Substitutions in an antibody Fv against Immunity protein 8

The target is Immunity protein 8 of a polymorphic toxin system from Gammaproteobacteria.

Target sequence: MYARVKNIMSPDLDYGSFPDDPENCCVLIEVEIGPSESKGAEVFSFEVVTPAVVKSLPAPSWLRGYLLLPEFSWAGIEEAVNNLVAQCTGSDWGEVSNKLSRTLGWEFEGYEPHAT

Starting Fv, with each chain numbered sequentially: VH: EVQLVESGGGLVQPGGSLRLSCAASGFTSLFYYMHWVRQAPGKGLEWVARIKMISGMTRYADSVKGRFTISADTSKNTAYLQMNSLRAEDTAVYYCAKQDSRDYGQGMYVWGQGTLVTVSS VL: DIQMTQSPSSLSASVGDRVTITCRASQDLDGMQKKYVAWYQQKPGKAPKLLIYWASNLFSGVPSRFSGSGSGTDFTLTISSLQPEDFATYYCQQSADRPPTFGQGTKVEIK

The predicted pose of the binder on its target:
């Protein structure tokens, strides 16, 4: 089973626009990813960070769900996500989504429907 | 425990200025939005401004653009709201509220107790 | 900007009643945007309290009688069996677009 990016957006920026300082930014990206042969998709997320922002992180820090770019670029983001998705194959969607979630935040991660 | 404490509210004349602070504690991550939300007496909630703490990216409500400035001191995990050219309609309780940016950010899940700003001659 | 319009503005109900509050967005919140719809409860003199995030997810510690649903322009908060502590004002909110916006509020009063 192969997966495909079906949509990409950010709550921080309009698609195609740029942050005020593309070399010093942190931008939340949301992607819809699903099986290539169907219309279904699930939502995954990550933060695009530049080196200046990484320097300001609390240290030491473990990093998951970040994409480091030298500067913000929609083209660079799309290339990186498409490359990741192309490497995440499996026998069913459960296996593929599990592989994606090793790198990306996943919309169903941590959901507890019976919490009181 | 995550806590937010607002300060800096008070009585000010129209055209005056006031600076609010929101000090955050109980966590170390900077991957969150700090919001200011106000509530005029007997009225609903009105969003005012936000800052993404890690990057300083800001957004403002149209009603306050050009008069209010949100900023942060990330070393103190503190956000500020500089309010200039104050008007009577700015009279409200001002809350700060935290919303995480990662993992699809649960809504504004931590709120301060609020600080009262009264703009009156 | 996306406006959120709540109805009703107020309602009176008895303990044990099923209560439904609706919120309409001025434009569709499809796909990823609906993930940033939330509901808050506020009691007089208190800060708001998060009930529901991502349109339908129950926040930690919130009683299971609260539920959220909806997509597109129409979102709903339901209280399946109203309790004495549920008499409060309720607000919906979107934060998927810029700027975030609240509904006008719905006051739930004892009948």
């Amino acid at each position: 089973m192969y997966a495909r990016v079906k949509n990409i957006m950010s709550p921080d920026l309009d698609y195609g626009s740029f942050p005020d300082d593309p070399e010093n930014c942190c931008v939340l990206i949301e992607v819809e990813i699903g099986p290539s042969e169907s219309k279904g998709a699930e939502v995954f997320s990550f933060e695009v960070v530049t080196p200046a922002v990484v320097k300001s992180l609390p240290a030491p820090s473990w990093l998951r769900g970040y994409l480091l770019l030298p500067e913000f670029s929609w083209a660079g983001i799309e290339e990186a996500v498409n490359n990741l998705v192309a490497q995440c194959t499996g026998s069913d969607w459960g296996e593929v989504s599990n592989k994606l979630s090793r790198t990306l935040g996943w919309e169903f991660e941590g959901y507890e429907p019976h919490a009181t | 425990e995550v806590q937010l404490v607002e300060s800096g509210g008070g009585l000010v004349q129209p055209g005056g200025s006031l600076r609010l602070s929101c000090a955050a504690s109980g966590f170390t991550s900077l991957f969150y939005y700090m919001h200011w939300v106000r509530q005029a007496p007997g009225k609903g909630l009105e969003w005012v401004a936000r800052i993404k703490m890690i990057s300083g990216m800001t957004r403002y409500a149209d009603s306050v653009k050009g008069r209010f400035t949100i900023s942060a001191d990330t070393s103190k995990n503190t956000a500020y709201l500089q309010m200039n050219s104050l008007r009577a309609e700015d009279t409200a309780v001002y809350y700060c509220a935290k919303q995480d940016s990662r993992d699809y950010g649960q809504g504004m899940y931590v709120w301060g107790q609020g600080t009262l700003v009264t703009v009156s001659s | 900007d996306i406006q959120m319009t709540q109805s009703p503005s107020s309602l009176s109900a008895s303990v044990g009643d099923r209560v439904t509050i609706t919120c309409r967005a001025s434009q569709d919140l499809d796909g990823m945007q609906k993930k940033y719809v939330a509901w808050y409860q506020q009691k007089p003199g208190k800060a708001p309290k998060l009930l529901i995030y991502w349109a339908s997810n129950l926040f930690s510690g919130v009683p299971s009688r609260f539920s959220g649903s909806g997509s597109g322009t129409d979102f709903t908060l339901t209280i399946s069996s109203l309790q004495p502590e549920d008499f409060a004002t309720y607000y919906c909110q979107q934060s998927a677009d810029r700027p975030p916006t609240f509904g006008q509020g719905t006051k739930v009063e004892i009948k």

All structures and binding effects here are predicted by computation, not measured at the bench.

1. Heavy Tyr33, which lies against target Asp12 and hydrogen-bonds to it, changes to Trp. The resulting complex is likely looser than with the starting design, which is kept. Trp preserves both interactions and heavy Ser55 and Met57 gain contacts, but heavy Ser101 loses its hydrogen bond to target Glu47. The larger ring may disturb its surroundings.

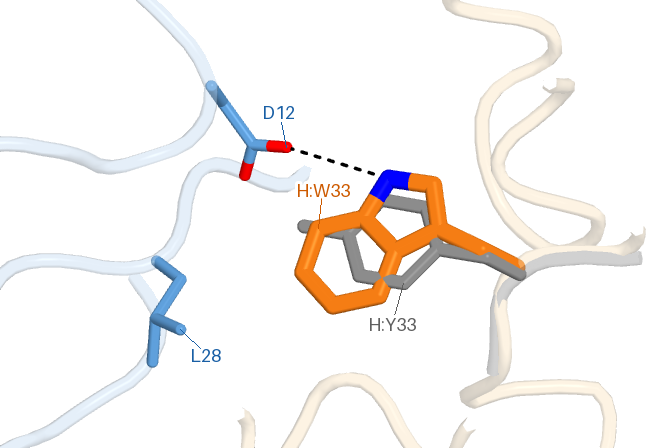
Heavy Tyr33 to Trp near target Asp12 and Leu28, with the old side chain gray, the new one orange and target residues blue. Here and below, any dashes link polar atoms that lie close in one sampled model; only those that persist from model to model count as bonds in the text.

2. This step combines heavy Tyr33 to Arg, at the target Asp12 contact, with heavy Tyr104 to Phe. Tyr104 rests against target Glu30, Val43, Ser45 and Glu107. The pair likely disfavors complex formation strongly and is dropped. The variant cannot be placed reliably on the target, so there are no contacts to explain the loss or divide the blame.

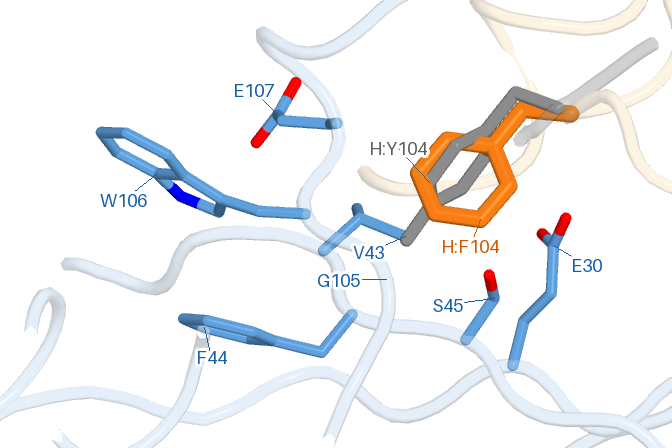
Heavy Tyr104 to Phe, with target Glu30, Val43, Ser45 and Glu107.

3. Light Tyr36 to Pro replaces a ring that touches and hydrogen-bonds to target Glu30. What this produces is weaker predicted binding, so Tyr stays. Pro makes no lasting contact, the Fv shifts, and the salt bridge from light Lys35 to target Glu107 disappears. Proline offers the carboxylate no hydrogen bond and may also reshape the loop.

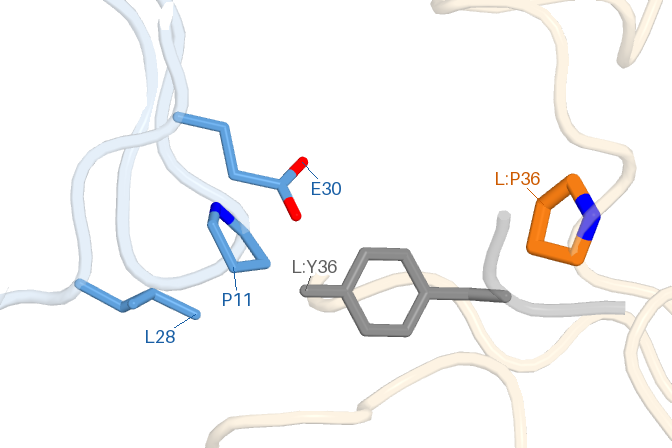
Light Tyr36 to Pro, with target Pro11, Leu28 and Glu30.

4. Heavy Tyr33 to Phe removes the hydroxyl from the ring that bonds to target Asp12. The substitution is expected to lower affinity and is not kept. Phe only grazes Asp12, and heavy Ser101 again loses its bond to target Glu47. New polar contacts from heavy Arg102 and Tyr104 apparently do not compensate, suggesting that the hydroxyl helps seat this region.

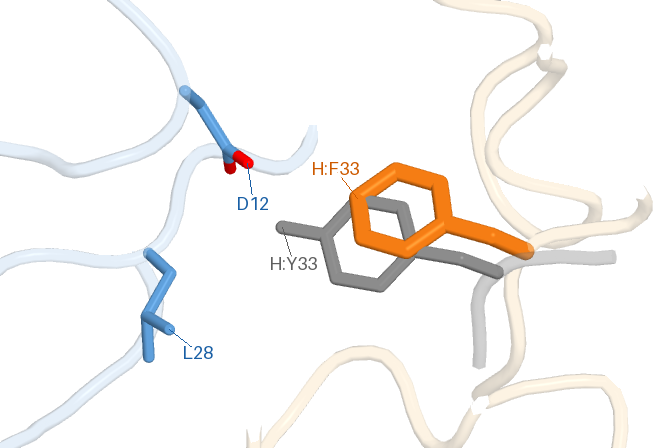
Heavy Tyr33 to Phe beside target Asp12 and Leu28.

5. Heavy Lys52 to Asn changes a residue that forms salt bridges with target Asp12 and Glu47 and bonds to the backbone of target Cys26. The complex is likely looser, and Lys stays. Asn manages only a hydrogen bond to Asp12, the Fv moves, and heavy Phe31 and Ile54 leave Cys26. A short, neutral amide probably cannot link the two acids.

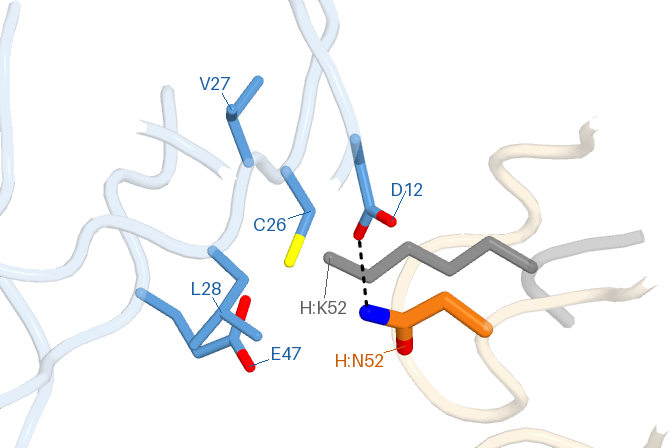
Heavy Lys52 to Asn, with target Asp12, Cys26 and Glu47.

6. Heavy Phe31 to Tyr adds a hydroxyl to a ring nestled among target Cys26, Glu47, Val49, Leu57 and Tyr66. This likely disfavors complex formation and is set aside. The new ring trades those contacts for one with target Pro58 and a hydrogen bond to Tyr66. The largely nonpolar patch seems to fit plain Phe better.

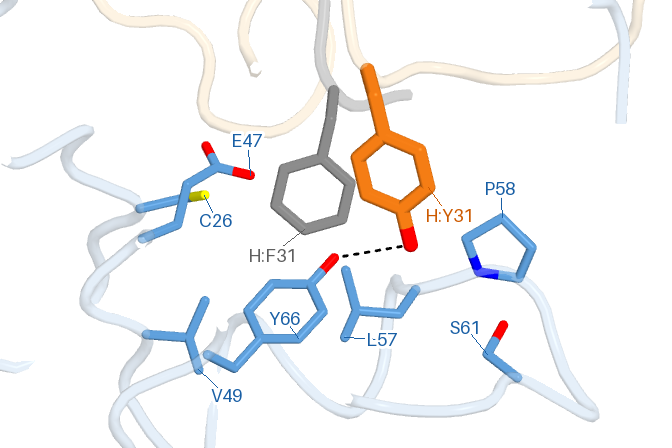
Heavy Phe31 to Tyr among target Cys26, Val49, Leu57, Pro58 and Tyr66.

7. Heavy Tyr33 to Arg is now made alone, replacing the ring bonded to target Asp12. The predicted result is much weaker binding, and the starting design stands. Arg forms a salt bridge with Asp12, but heavy Arg50, Met57 and Ser101 lose their respective contacts with target Pro11, Asp12 and Glu47. Alongside the Trp and Phe results, this suggests that the site needs tyrosine's shape and hydroxyl together.

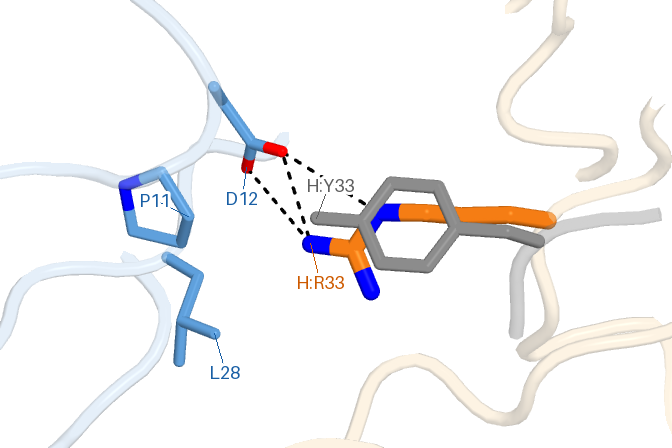
Heavy Tyr33 to Arg, with target Pro11, Asp12 and Leu28.

8. Heavy Tyr104 to Leu puts a branched aliphatic group in place of the ring lying across target Glu30, Val43, Ser45 and Glu107. It is expected to lower affinity sharply and is discarded. No dependable bound arrangement emerges. Leu may lack the breadth or polarity for this surface, but there are no contacts to confirm that.

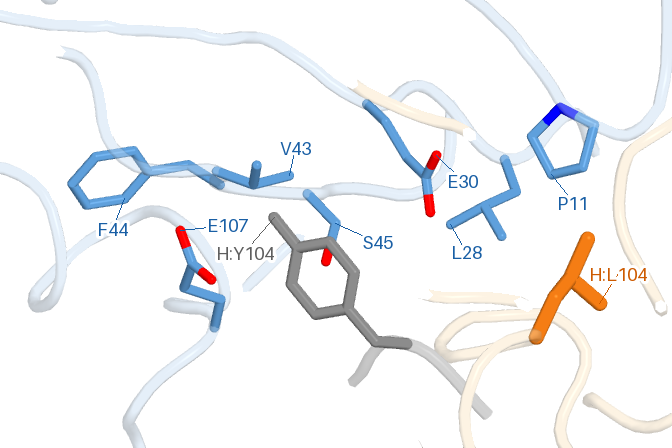
Heavy Tyr104 to Leu, overlaid on the earlier design's pose, with target Glu30, Val43, Ser45 and Glu107.

9. Heavy Arg102 to Ile replaces a residue that leans on target Glu47 and Tyr66 and bonds to the backbone of target Arg64. The complex is likely tighter, and this becomes the best design so far. Ile settles against target Phe46. Arg made no salt bridge here in the starting design, so a compact hydrophobic group may bury surface at a lower cost in desolvation and flexibility.

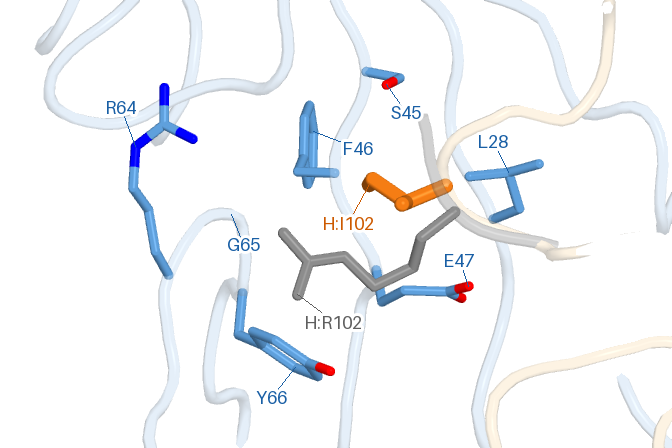
Heavy Arg102 to Ile, with target Phe46, Glu47, Arg64 and Tyr66.

10. With heavy Ile102 carried forward, light Tyr36 to Arg joins light Arg98 to Phe. Tyr36 bonds to target Glu30. Arg98 bonds to the target backbone at Ser10 and Pro11, touches Pro11 and Leu13, and pairs with Asp14. Together the substitutions likely leave complex formation about unaffected, and neither is kept. Arg36 forms a salt bridge with Glu30, while Phe98 finds no stable partner. A gain at one site may offset a loss at the other.

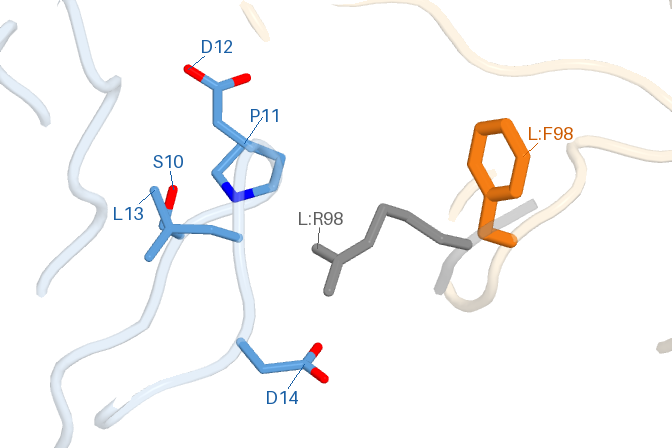
Light Arg98 to Phe beside target Ser10 through Asp14.

11. Heavy Met57 to Glu comes with light Arg98 to Gly. Met57 lies against target Asp12, and Arg98 holds the target loop from Ser10 to Asp14. What the pair produces is far weaker predicted binding, so it is dropped. Glu57 brings negative charge close to Asp12, and Gly98 lets go of the loop. Repulsion and lost bonds may both contribute.

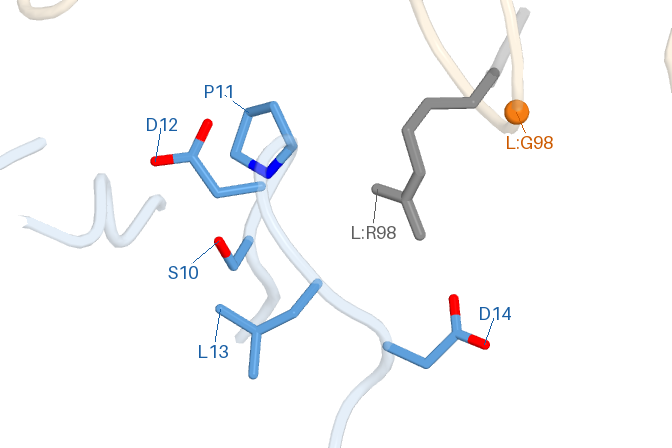
Light Arg98 to Gly beside target Ser10 through Asp14.

12. Heavy Ser55, which just brushes target Cys26, changes to Asp, and light Arg98, the partner of target Asp14, changes to Thr. These substitutions are expected to lower affinity and are not adopted. Asp55 bonds to the Cys26 backbone and heavy Arg59 picks up Asp14, but Thr98 scarcely reaches target Pro11. The new bonds may not repay the lost Arg98 contacts, though Asp55 could carry its own cost near an acidic surface.

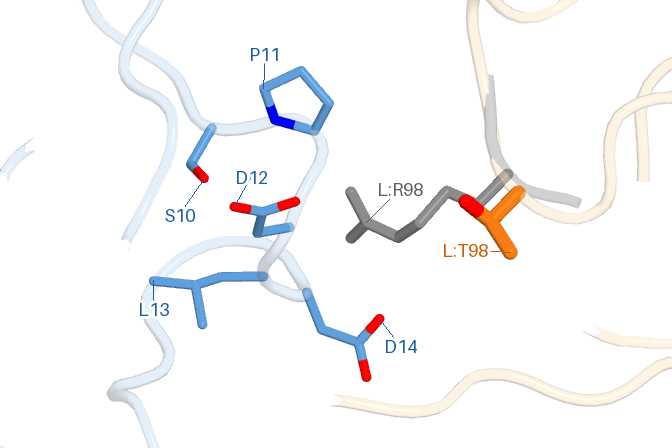
Light Arg98 to Thr beside target Ser10 through Asp14.

13. Heavy Ser55 to Val, at the edge of target Cys26, is paired with light Tyr36 to Arg, at the hydrogen bond to target Glu30. The complex is likely tighter than with the best design so far, and both are carried forward. Val55 fits against target Cys25 and Cys26, and Arg36 again forms a salt bridge with Glu30, while light Arg98 loses some packing. Added nonpolar contact and charge pairing are both plausible causes, but neither substitution is tested alone.

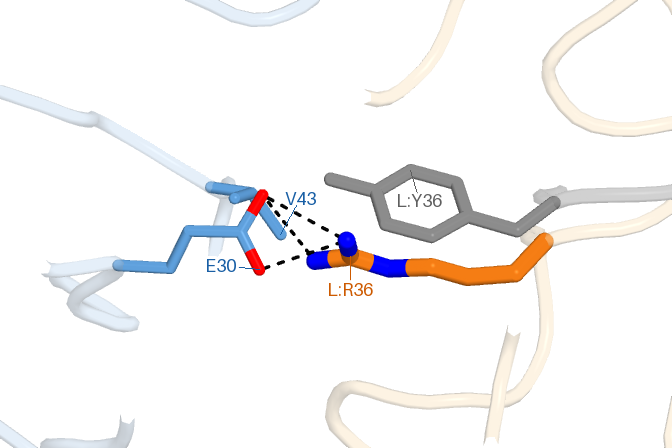
Light Tyr36 to Arg, with target Glu30 and Val43.

14. Light Met32 to Ile alters a residue that covers target Met9, Glu30, Val31 and Glu32 and bonds to Glu32 through its own backbone. This likely leaves complex formation essentially unchanged, so Met stays. Ile keeps the backbone bond and most contacts, exchanging target Val31 for Val43. The site appears to accept either hydrophobic shape.

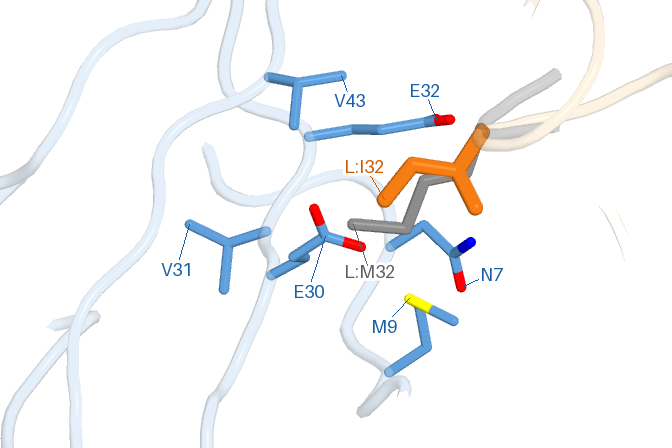
Light Met32 to Ile, with target Met9, Glu30, Val31, Glu32 and Val43.

15. Light Gly31 to Leu accompanies light Met32 to Ile. Gly31 only skims target Glu32, beside the patch that Met32 covers. The predicted result is roughly unaltered binding, and the best design so far stands. Neither new residue stays in contact with the target, while light Gln33 gains a hydrogen bond to target Glu30. That bond may compensate, or this stretch may contribute less than its contacts suggest.

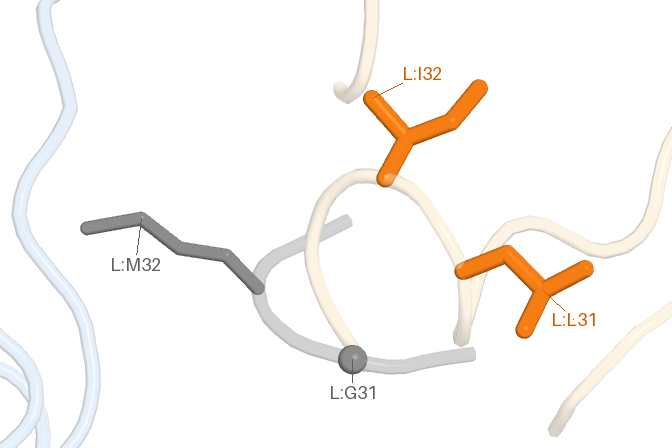
Light Gly31 to Leu and Met32 to Ile, with the old binder overlaid on the new pose.

16. Heavy Phe31 to Leu is combined with heavy Ser101 to Pro. Phe31 sits among target Cys26, Glu47, Leu57 and Tyr66, and Ser101 bonds to Glu47. The pair is expected to lower affinity and is dropped. The Fv shifts, Leu31 retains only Tyr66, Pro101 meets target Leu28, and heavy Ile102 loses its backbone bond to target Ser45. Either the missing ring or proline's rigidity and lack of a hydroxyl could be responsible.

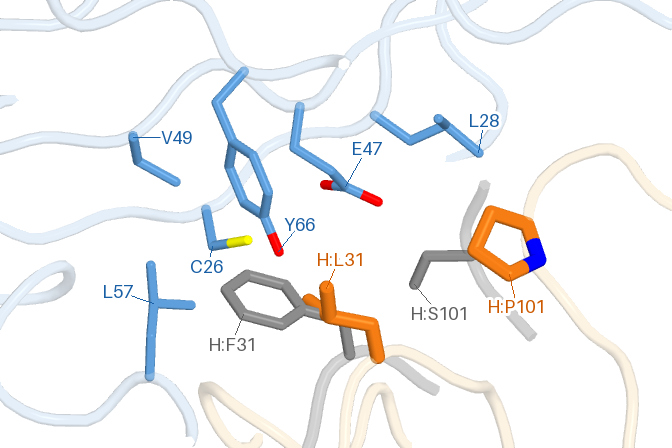
Heavy Phe31 to Leu and Ser101 to Pro, with target Cys26, Leu28, Glu47, Leu57 and Tyr66.

The best design overall carries heavy Ser55 to Val, heavy Arg102 to Ile and light Tyr36 to Arg. It is predicted to bind far better than the start, with a confidently modelled interface.

Final sequence: VH: EVQLVESGGGLVQPGGSLRLSCAASGFTSLFYYMHWVRQAPGKGLEWVARIKMIVGMTRYADSVKGRFTISADTSKNTAYLQMNSLRAEDTAVYYCAKQDSIDYGQGMYVWGQGTLVTVSS VL: DIQMTQSPSSLSASVGDRVTITCRASQDLDGMQKKRVAWYQQKPGKAPKLLIYWASNLFSGVPSRFSGSGSGTDFTLTISSLQPEDFATYYCQQSADRPPTFGQGTKVEIK

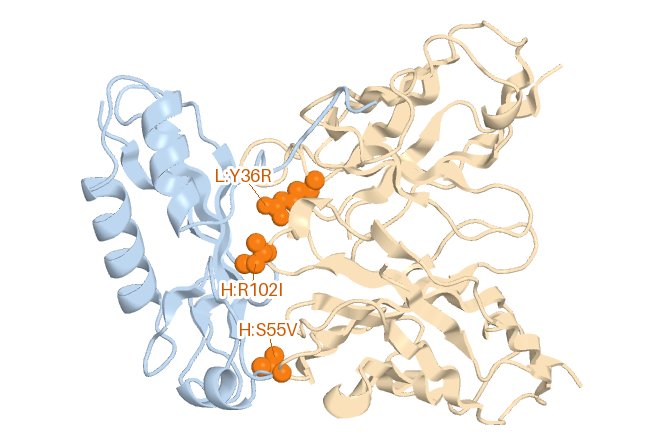
The final complex, with the target pale blue, the binder pale orange and side chains that differ from the start as orange spheres.

The predictions favor a binder that meets this target's acids with well-placed positive charges and hydrogen-bond donors. Heavy Lys52 spans target Asp12 and Glu47, heavy Ser101 bonds to Glu47, and light Arg36 and Arg98 pair with target Glu30 and Asp14. Charge alone is not enough, since heavy position 33 prefers Tyr to Arg, as well as to Phe and Trp.

Around these polar contacts, the predictions favor Phe at heavy 31, Tyr at heavy 104 and compact hydrophobic side chains at heavy 102 and 55, although Val55 and light Arg36 show their benefit only as a pair. Light 32 accepts Met or Ile. The changes to avoid are shortening heavy Lys52 to a neutral amide, replacing the heavy aromatic residues at 31, 33 or 104, and putting Pro at light 36. Less certainly, because they appear only in paired substitutions, acids at heavy 55 or 57, Pro at heavy 101 and small residues at light 98 are also disfavored.